# A nanobody against a RelE/StbE toxin

The starting design is a 119-residue nanobody that sits across loops and strands of its target, a RelE/StbE family mRNA interferase toxin from a type II toxin-antitoxin system of the Parcubacteria group. All structures and binding effects described here are computed predictions rather than measurements.

Starting design: EVQLVESGGGVVQPGGSLRLSCAASGSIRNALVLAWYRQAPGKQRELVALIAKNGYINSADSVKGRFTISRVNAKDTVYLQMNSLRPEDTALYYCYMRTERRGRRLDYWGQGTLVTVSS

Target: MIIRFTSKFRKAYKKMPKMVKIRAKEREKIFRKNPFDARLDTHKLHGKYKEYWAFTVVGQYRIMLAFSGKEFVDFINIGTHDIHK

The two are predicted to dock like this:
């Protein structure tokens, strides 16, 4: 698994609370071992984001991602549930 | 409703190979996730390999380079090619499918096929 971080993700990450950043690093480690680990609640998005997925970081905070090719995962955004609008 | 039936398990010597098959009673073409899991006695069920929608493939580090997941949509069948088998690969192997219908997540599990690797 090769995770690529978009500029949108990097900008959003810098704005996250310290606790969210800590939990995001922990959840990324779980994701690298199994992107569908039950603790993540990885789920497919719908509507205009139908090609994207999200997993839970902490509380209402999610990471939005895309599977790309056989080895790549793009982390697109991080934030509250509203990032799926 | 989809049923998953695994086959191809058996007893094999270390270094040997097996090919597991998982026949689905319905179409696998639009599955969001297809996977193989395994559970050894006294251990938790663990991911072996998966195919996500759009062709992303992931395998557990313990089986990388040895096991290959594949799918044949025309046969509604998922495969696990297991090469260079080791005694620690001994487990009950489960087929898994995640799909979605009308926005509702649906998870399907097979009953498993036993793989035993011993001298």
């Amino acid at each position: 698994m090769i995770i690529r971080f978009t500029s949108k993700f990097r900008k959003a990450y810098k704005k996250m609370p310290k606790m969210v950043k800590i939990r995001a690093k922990e959840r990324e480690k779980i994701f690298r071992k199994n992107p569908f680990d039950a603790r993540l609640d990885t789920h497919k998005l719908h509507g205009k984001y139908k090609e994207y997925w999200a997993f839970t970081v902490v509380g209402q905070y999610r990471i939005m991602l895309a599977f790309s090719g056989k080895e790549f995962v793009d982390f697109i955004n991080i934030g509250t549930h509203d990032i799926h609008k | 409703e989809v049923q998953l039936v695994e086959s191809g398990g058996g007893v094999v010597q270390p270094g040997g190979s097996l090919r597991l098959s998982c026949a689905a009673s319905g179409s696998i073409r639009n599955a969001l996730v297809l996977a193989w899991y395994r559970q050894a006695p006294g251990k938790q069920r663990e991911l072996v390999a998966l195919i996500a929608k759009n062709g992303y493939i992931n395998s557990a580090d313990s089986v990388k380079g040895r096991f290959t997941i594949s799918r044949v949509n025309a046969k509604d069948t998922v495969y696990l090619q297991m090469n260079s088998l080791r005694p620690e690969d001994t487990a009950l192997y489960y087929c898994y499918m995640r799909t979605e219908r009308r926005g509702r997540r649906l998870d399907y599990w097979g009953q498993g096929t036993l793989v035993t690797v011993s001298s």

Residues are numbered sequentially along each chain, without an antibody numbering scheme. In the binder's first binding loop, CDR1, Leu32 rests against target Lys44 and Trp53, and Val33 meets target Phe36. Framework Leu47 touches target Asn34. CDR2 lies over target Met1, Pro35, Phe36 and parts of the stretch from Phe67 to Val73, while CDR3 forms hydrogen bonds to target Thr42 and His46.

Each variant makes one substitution in the best design so far and is compared with that design.

## Polar contacts in CDR2 and CDR3

Q: Binder Asn54, in CDR2, only grazes target Gly69. What does Asn54→Asp do?

A: The modelled interaction is essentially unchanged, and Asn54 stays. Aspartate brings a negative charge near target Glu51, also negative, but its resemblance to asparagine in size and polarity may make it tolerable.

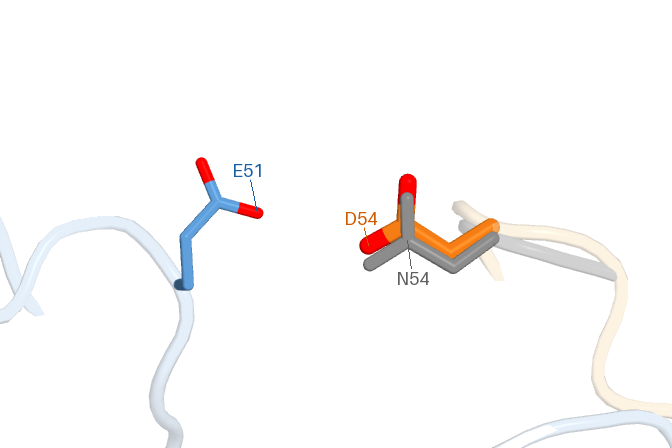
Asn54→Asp beside target Glu51, with the old side chain in gray, the new one in orange and the target in blue. Throughout, dashed lines are the polar contacts of just the one model drawn; the text follows the consensus of the predictions, so the two can differ.

Q: In CDR3, binder Arg98 hydrogen-bonds to the backbone of target Thr42. What follows from Arg98→Glu?

A: The modelled interaction gets much weaker, and the binder can no longer be placed reliably. Glutamate is shorter, oppositely charged and unable to donate hydrogen bonds as arginine does, any of which could matter.

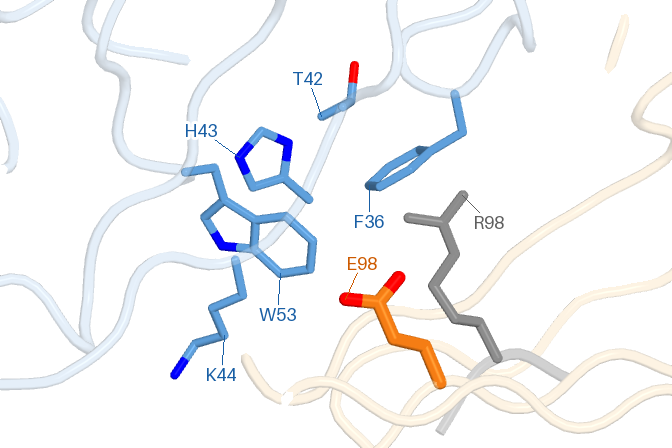
Arg98→Glu with target Phe36, Thr42, His43, Lys44 and Trp53.

Q: Back at binder Asn54, with its faint contact to target Gly69, how does Asn54→Leu fare?

A: This variant has a weaker modelled interaction. Leucine merely brushes target Phe67, so it probably gives up a useful polar group for very little packing.

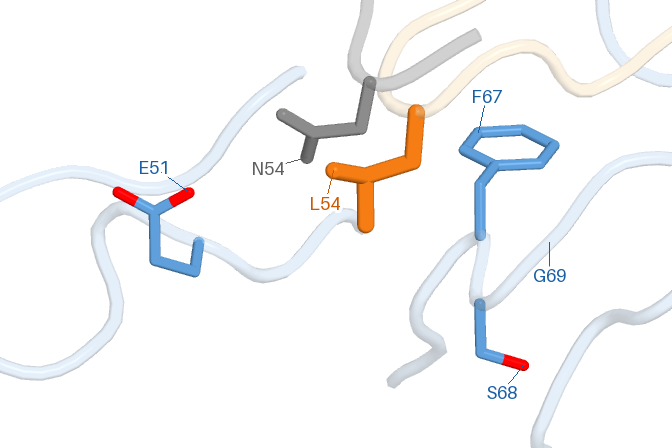
Asn54→Leu near target Glu51, Phe67, Ser68 and Gly69.

Q: The backbone of binder Ile57, in CDR2, hydrogen-bonds to that of target Lys70. What happens with Ile57→Tyr?

A: The modelled interaction weakens, and the binder's position becomes uncertain. Tyrosine has the same backbone atoms, so the original contact does not explain the result. Isoleucine's branched side chain may help hold the local shape.

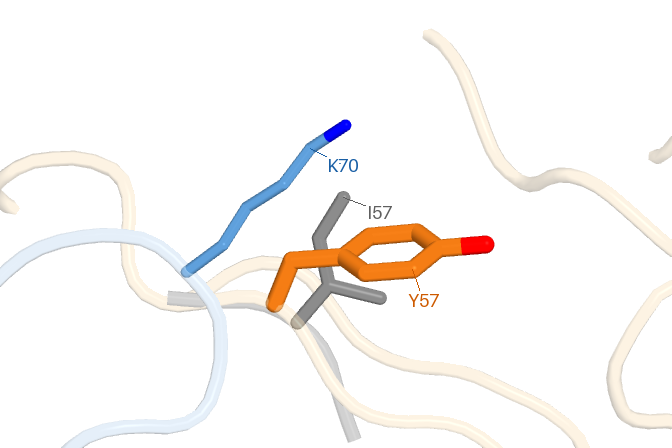
Ile57→Tyr next to target Lys70.

## The packing face of CDR2

Q: Binder Leu50 lies against target Pro35 and Phe36. What is the effect of Leu50→Tyr?

A: A much weaker modelled interaction results, with no dependable arrangement of the complex. The larger, more rigid tyrosine may not fit against this target loop.

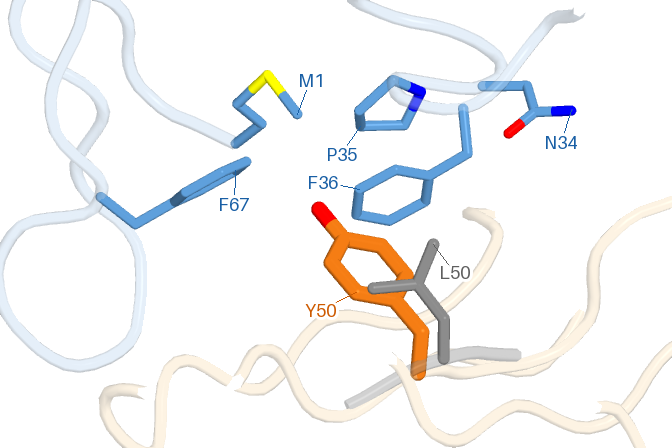
Leu50→Tyr among target Met1, Asn34, Pro35, Phe36 and Phe67.

Q: Binder Tyr56 contacts target Met1, Phe67, Lys70, Glu71, Phe72 and Val73. What does Tyr56→Trp do?

A: The modelled interaction gets stronger, and Trp56 is carried forward. It packs against target Met1, Pro35, Phe67, Glu71 and Val73 and hydrogen-bonds to the backbone of target Phe72. The broader ring system and its NH donor seem to outweigh the loss of the backbone bond between binder Ile57 and target Lys70.

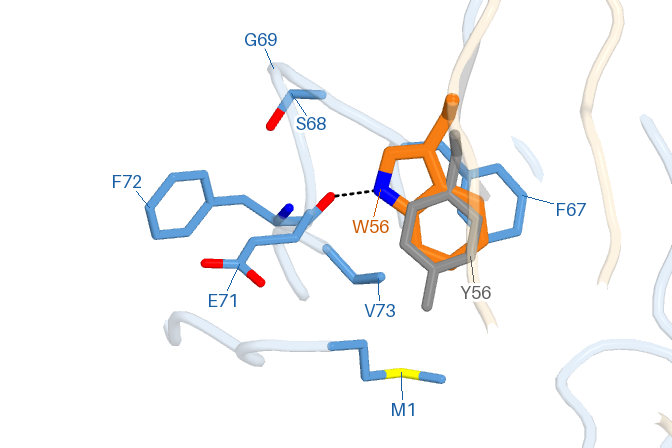
Tyr56→Trp with target residues including Met1, Phe67, Glu71, Phe72 and Val73.

## Around target Thr42 and Lys44

Q: Binder Arg98 now leans on target Phe36 as well as bonding to the target's Thr42 backbone. How does Arg98→Ala compare?

A: The modelled interaction becomes much weaker. Alanine makes no lasting contact with the target. Since no negative charge is introduced this time, the result suggests that arginine's own reach and hydrogen bonding matter.

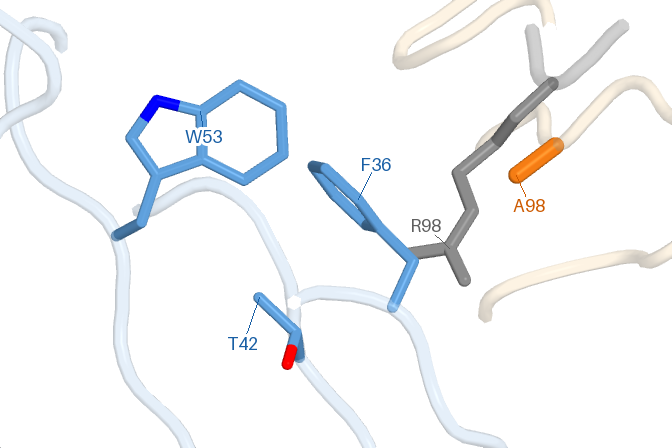
Arg98→Ala facing target Phe36, Thr42 and Trp53.

Q: In CDR1, binder Leu32 sits against target Lys44 and Trp53. What comes of Leu32→Ser?

A: It weakens the modelled interaction. Serine still touches target Trp53 but loses Lys44, and the hydrogen bond from binder Glu100 to target His46 also goes. A small polar group probably covers the ring and lysine's carbon chain less well than leucine does.

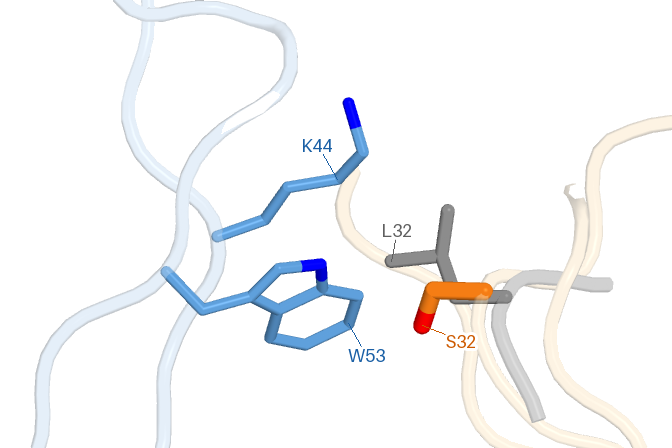
Leu32→Ser beside target Lys44 and Trp53.

## CDR2 near the target's N-terminus

Q: Binder Asn58 makes only glancing contact with target Met1 and Pro35. What happens with Asn58→Phe?

A: The modelled interaction strengthens, so Phe58 joins Trp56 in the best design so far. The ring settles against target Met1, Lys33 and Pro35. This added packing apparently more than repays a lost hydrogen bond between binder Tyr37 and target Asn34.

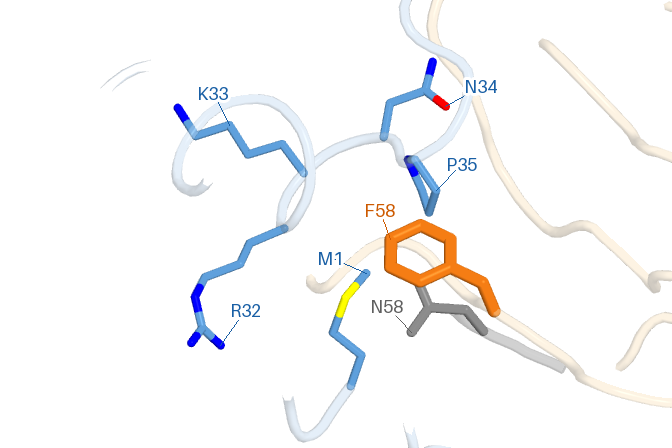
Asn58→Phe with target Met1, Arg32, Lys33, Asn34 and Pro35.

Q: Binder Trp56 touches target Met1, Pro35, Phe67, Lys70, Glu71 and Val73 and bonds to the target's Phe72 backbone. How does Trp56→His fare?

A: The modelled interaction is far weaker, and no reliable binding position emerges. Histidine also offers a ring NH, but it is probably too small and polar to cover this patch.

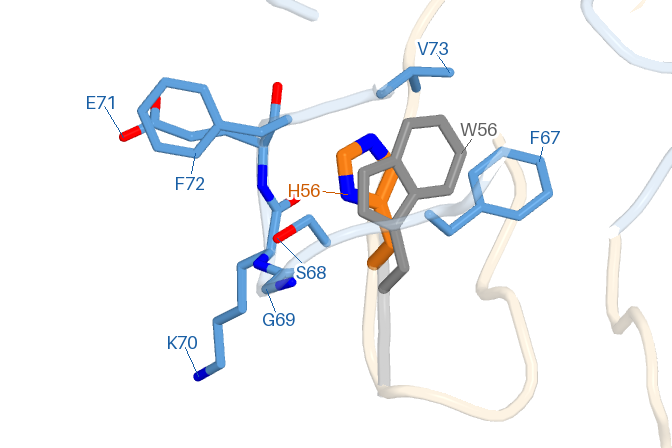
Trp56→His along the target stretch from Phe67 to Val73.

## CDR3 at target His46

Q: Binder Glu100 hydrogen-bonds to target His46. What does Glu100→Asp change?

A: The modelled interaction gets weaker. Aspartate only skims target Lys44 and His46, and binder Arg98 loses its packing against target Phe36. The charge is the same, so the likely cause is a side chain one carbon too short to keep the bond.

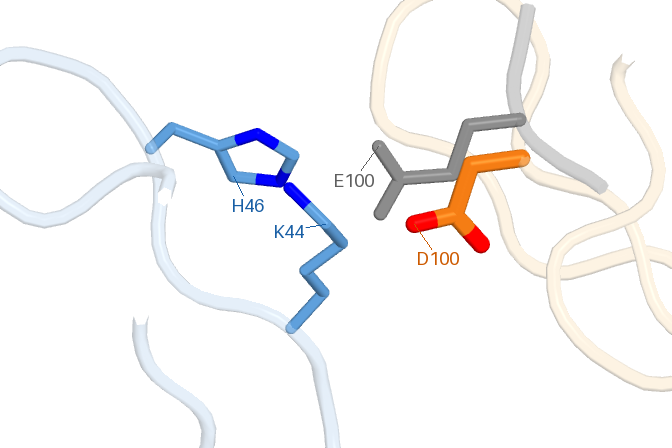
Glu100→Asp near target Lys44 and His46.

## Nonpolar side chains in CDR1 and CDR2

Q: Binder Phe58 covers target Met1, Lys33 and Pro35. What follows from Phe58→Ser?

A: The modelled interaction weakens sharply. Serine keeps just a faint contact with target Met1. Nearby, binder Leu50 picks up target Pro35, while binder Trp56 trades that residue for target Ser68 and Phe72. These shifts apparently cannot replace the ring's packing.

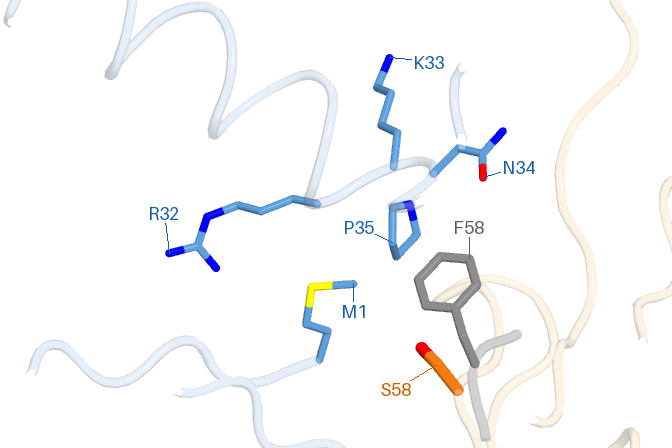
Phe58→Ser with target Met1 and the stretch from Arg32 to Pro35.

Q: Binder Leu50 now rests on target Phe36. What is the effect of Leu50→Gly?

A: The result is a weaker modelled interaction. Glycine holds no steady contact, binder Leu32 loses target Lys44 and Trp53, and binder Asn54 loses a hydrogen bond it has by now formed to the target's Phe67 backbone. In exchange, binder Tyr37 bonds to target Asn34, and binder Ala52 and Lys53 reach target Phe36 and Trp53, respectively. Together with the tyrosine variant, this suggests that a medium-sized side chain here helps seat the binder.

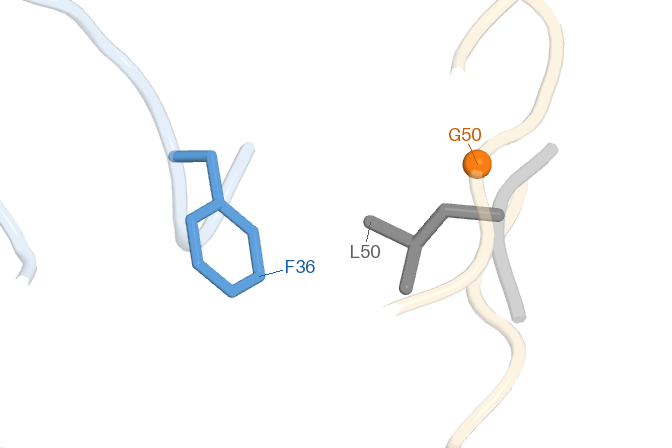
Leu50→Gly opposite target Phe36.

Q: Binder Leu32 still lies against target Lys44 and Trp53. How does Leu32→Gly compare?

A: The modelled interaction gets much weaker, and glycine has no stable contact with the target. Serine, which retains some packing, costs less, so the effect seems to track how much of this surface stays covered.

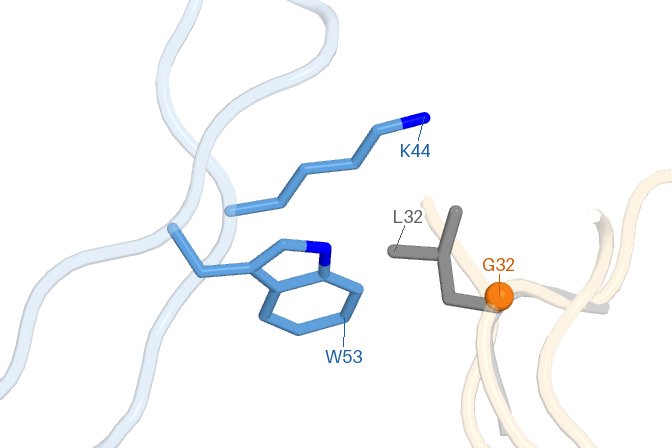
Leu32→Gly with target Lys44 and Trp53.

Q: Binder Ala52, in CDR2, has no consistent contact with the target. What happens with Ala52→Leu?

A: The modelled interaction gets much stronger, and Leu52 is kept alongside Trp56 and Phe58. Leucine reaches target Phe36 and Phe67, probably filling a hydrophobic space that alanine leaves open. Binder Phe58 also gains contact with target Asn34, while binder Trp56 lets go of target Lys70.

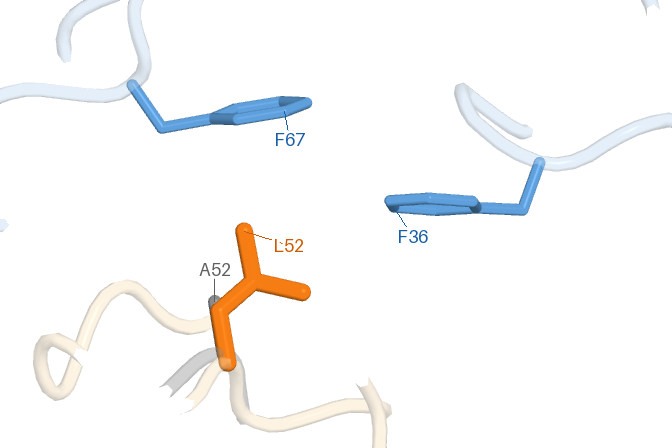
Ala52→Leu beside target Phe36 and Phe67.

## Side chains that meet the target's backbone

Q: Binder Trp56 packs against target Met1, Pro35, Phe67, Glu71 and Val73, still bonding to the target's Phe72 backbone. What does Trp56→Asn do?

A: It greatly weakens the modelled interaction. Asparagine bonds to the backbone of target Phe67 and Gly69, but the ring's packing is gone, and binder Phe58 leaves target Lys33, Asn34 and Pro35 for Phe67. Binder Tyr37 regains its bond to target Asn34, and binder Leu50 its contact with target Pro35. Broad aromatic packing seems to matter more here than added hydrogen bonds.

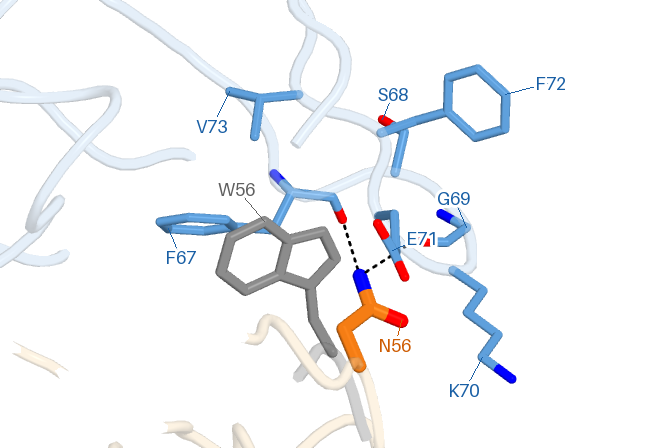
Trp56→Asn along target residues Phe67 to Val73.

Q: Binder Arg98 still touches target Phe36 and bonds to the target's Thr42 backbone. How does Arg98→Thr fare?

A: The modelled interaction is weaker, so Arg98 stays. Threonine makes no persistent contact, although binder Trp56 regains target Lys70. Threonine can donate a hydrogen bond, but it is probably too short to reach arginine's partners.

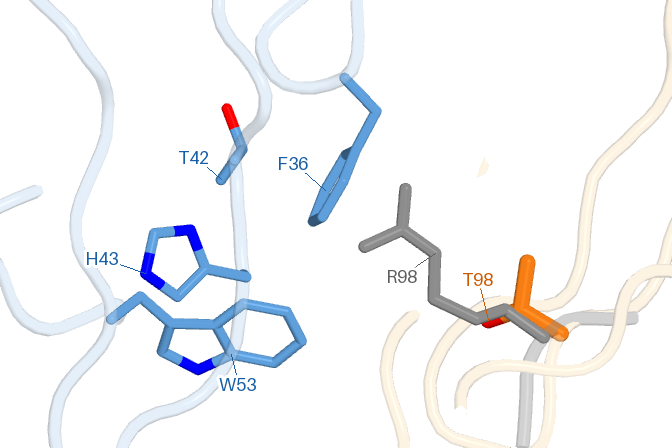
Arg98→Thr near target Phe36, Thr42, His43 and Trp53.

## The whole interface

The best design overall carries Ala52→Leu, Tyr56→Trp and Asn58→Phe. Its modelled interaction is much stronger than that of the starting design, and its interface is predicted with confidence.

Final design: EVQLVESGGGVVQPGGSLRLSCAASGSIRNALVLAWYRQAPGKQRELVALILKNGWIFSADSVKGRFTISRVNAKDTVYLQMNSLRPEDTALYYCYMRTERRGRRLDYWGQGTLVTVSS

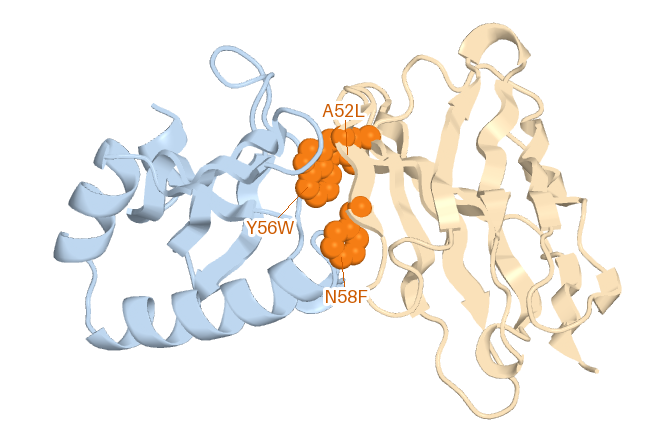
The final complex, with the target in pale blue, the binder in pale orange and the substituted binder side chains Leu52, Trp56 and Phe58 as orange spheres.

The predictions favor a CDR2 that covers the nonpolar surface formed by target Met1, Pro35, Phe36, Phe67 and Val73. Leucines at binder positions 50 and 52 fit against target Phe36, with the latter also reaching Phe67. Binder position 56 does best with tryptophan, which combines broad packing with a hydrogen bond to the target's backbone, and position 58 with a phenylalanine ring over target Met1 and Pro35.

Beyond CDR2, the predictions favor side chains long enough to reach their partners: hydrophobic Leu32 on target Lys44 and Trp53, Arg98 at target Phe36 and Thr42, and Glu100 at target His46.

In the binder, they argue against shrinking any of these residues, reversing the charge at 98, or placing tyrosine at 50 or 57. Position 54 is best kept small and polar, with asparagine and aspartate predicted to serve about equally well.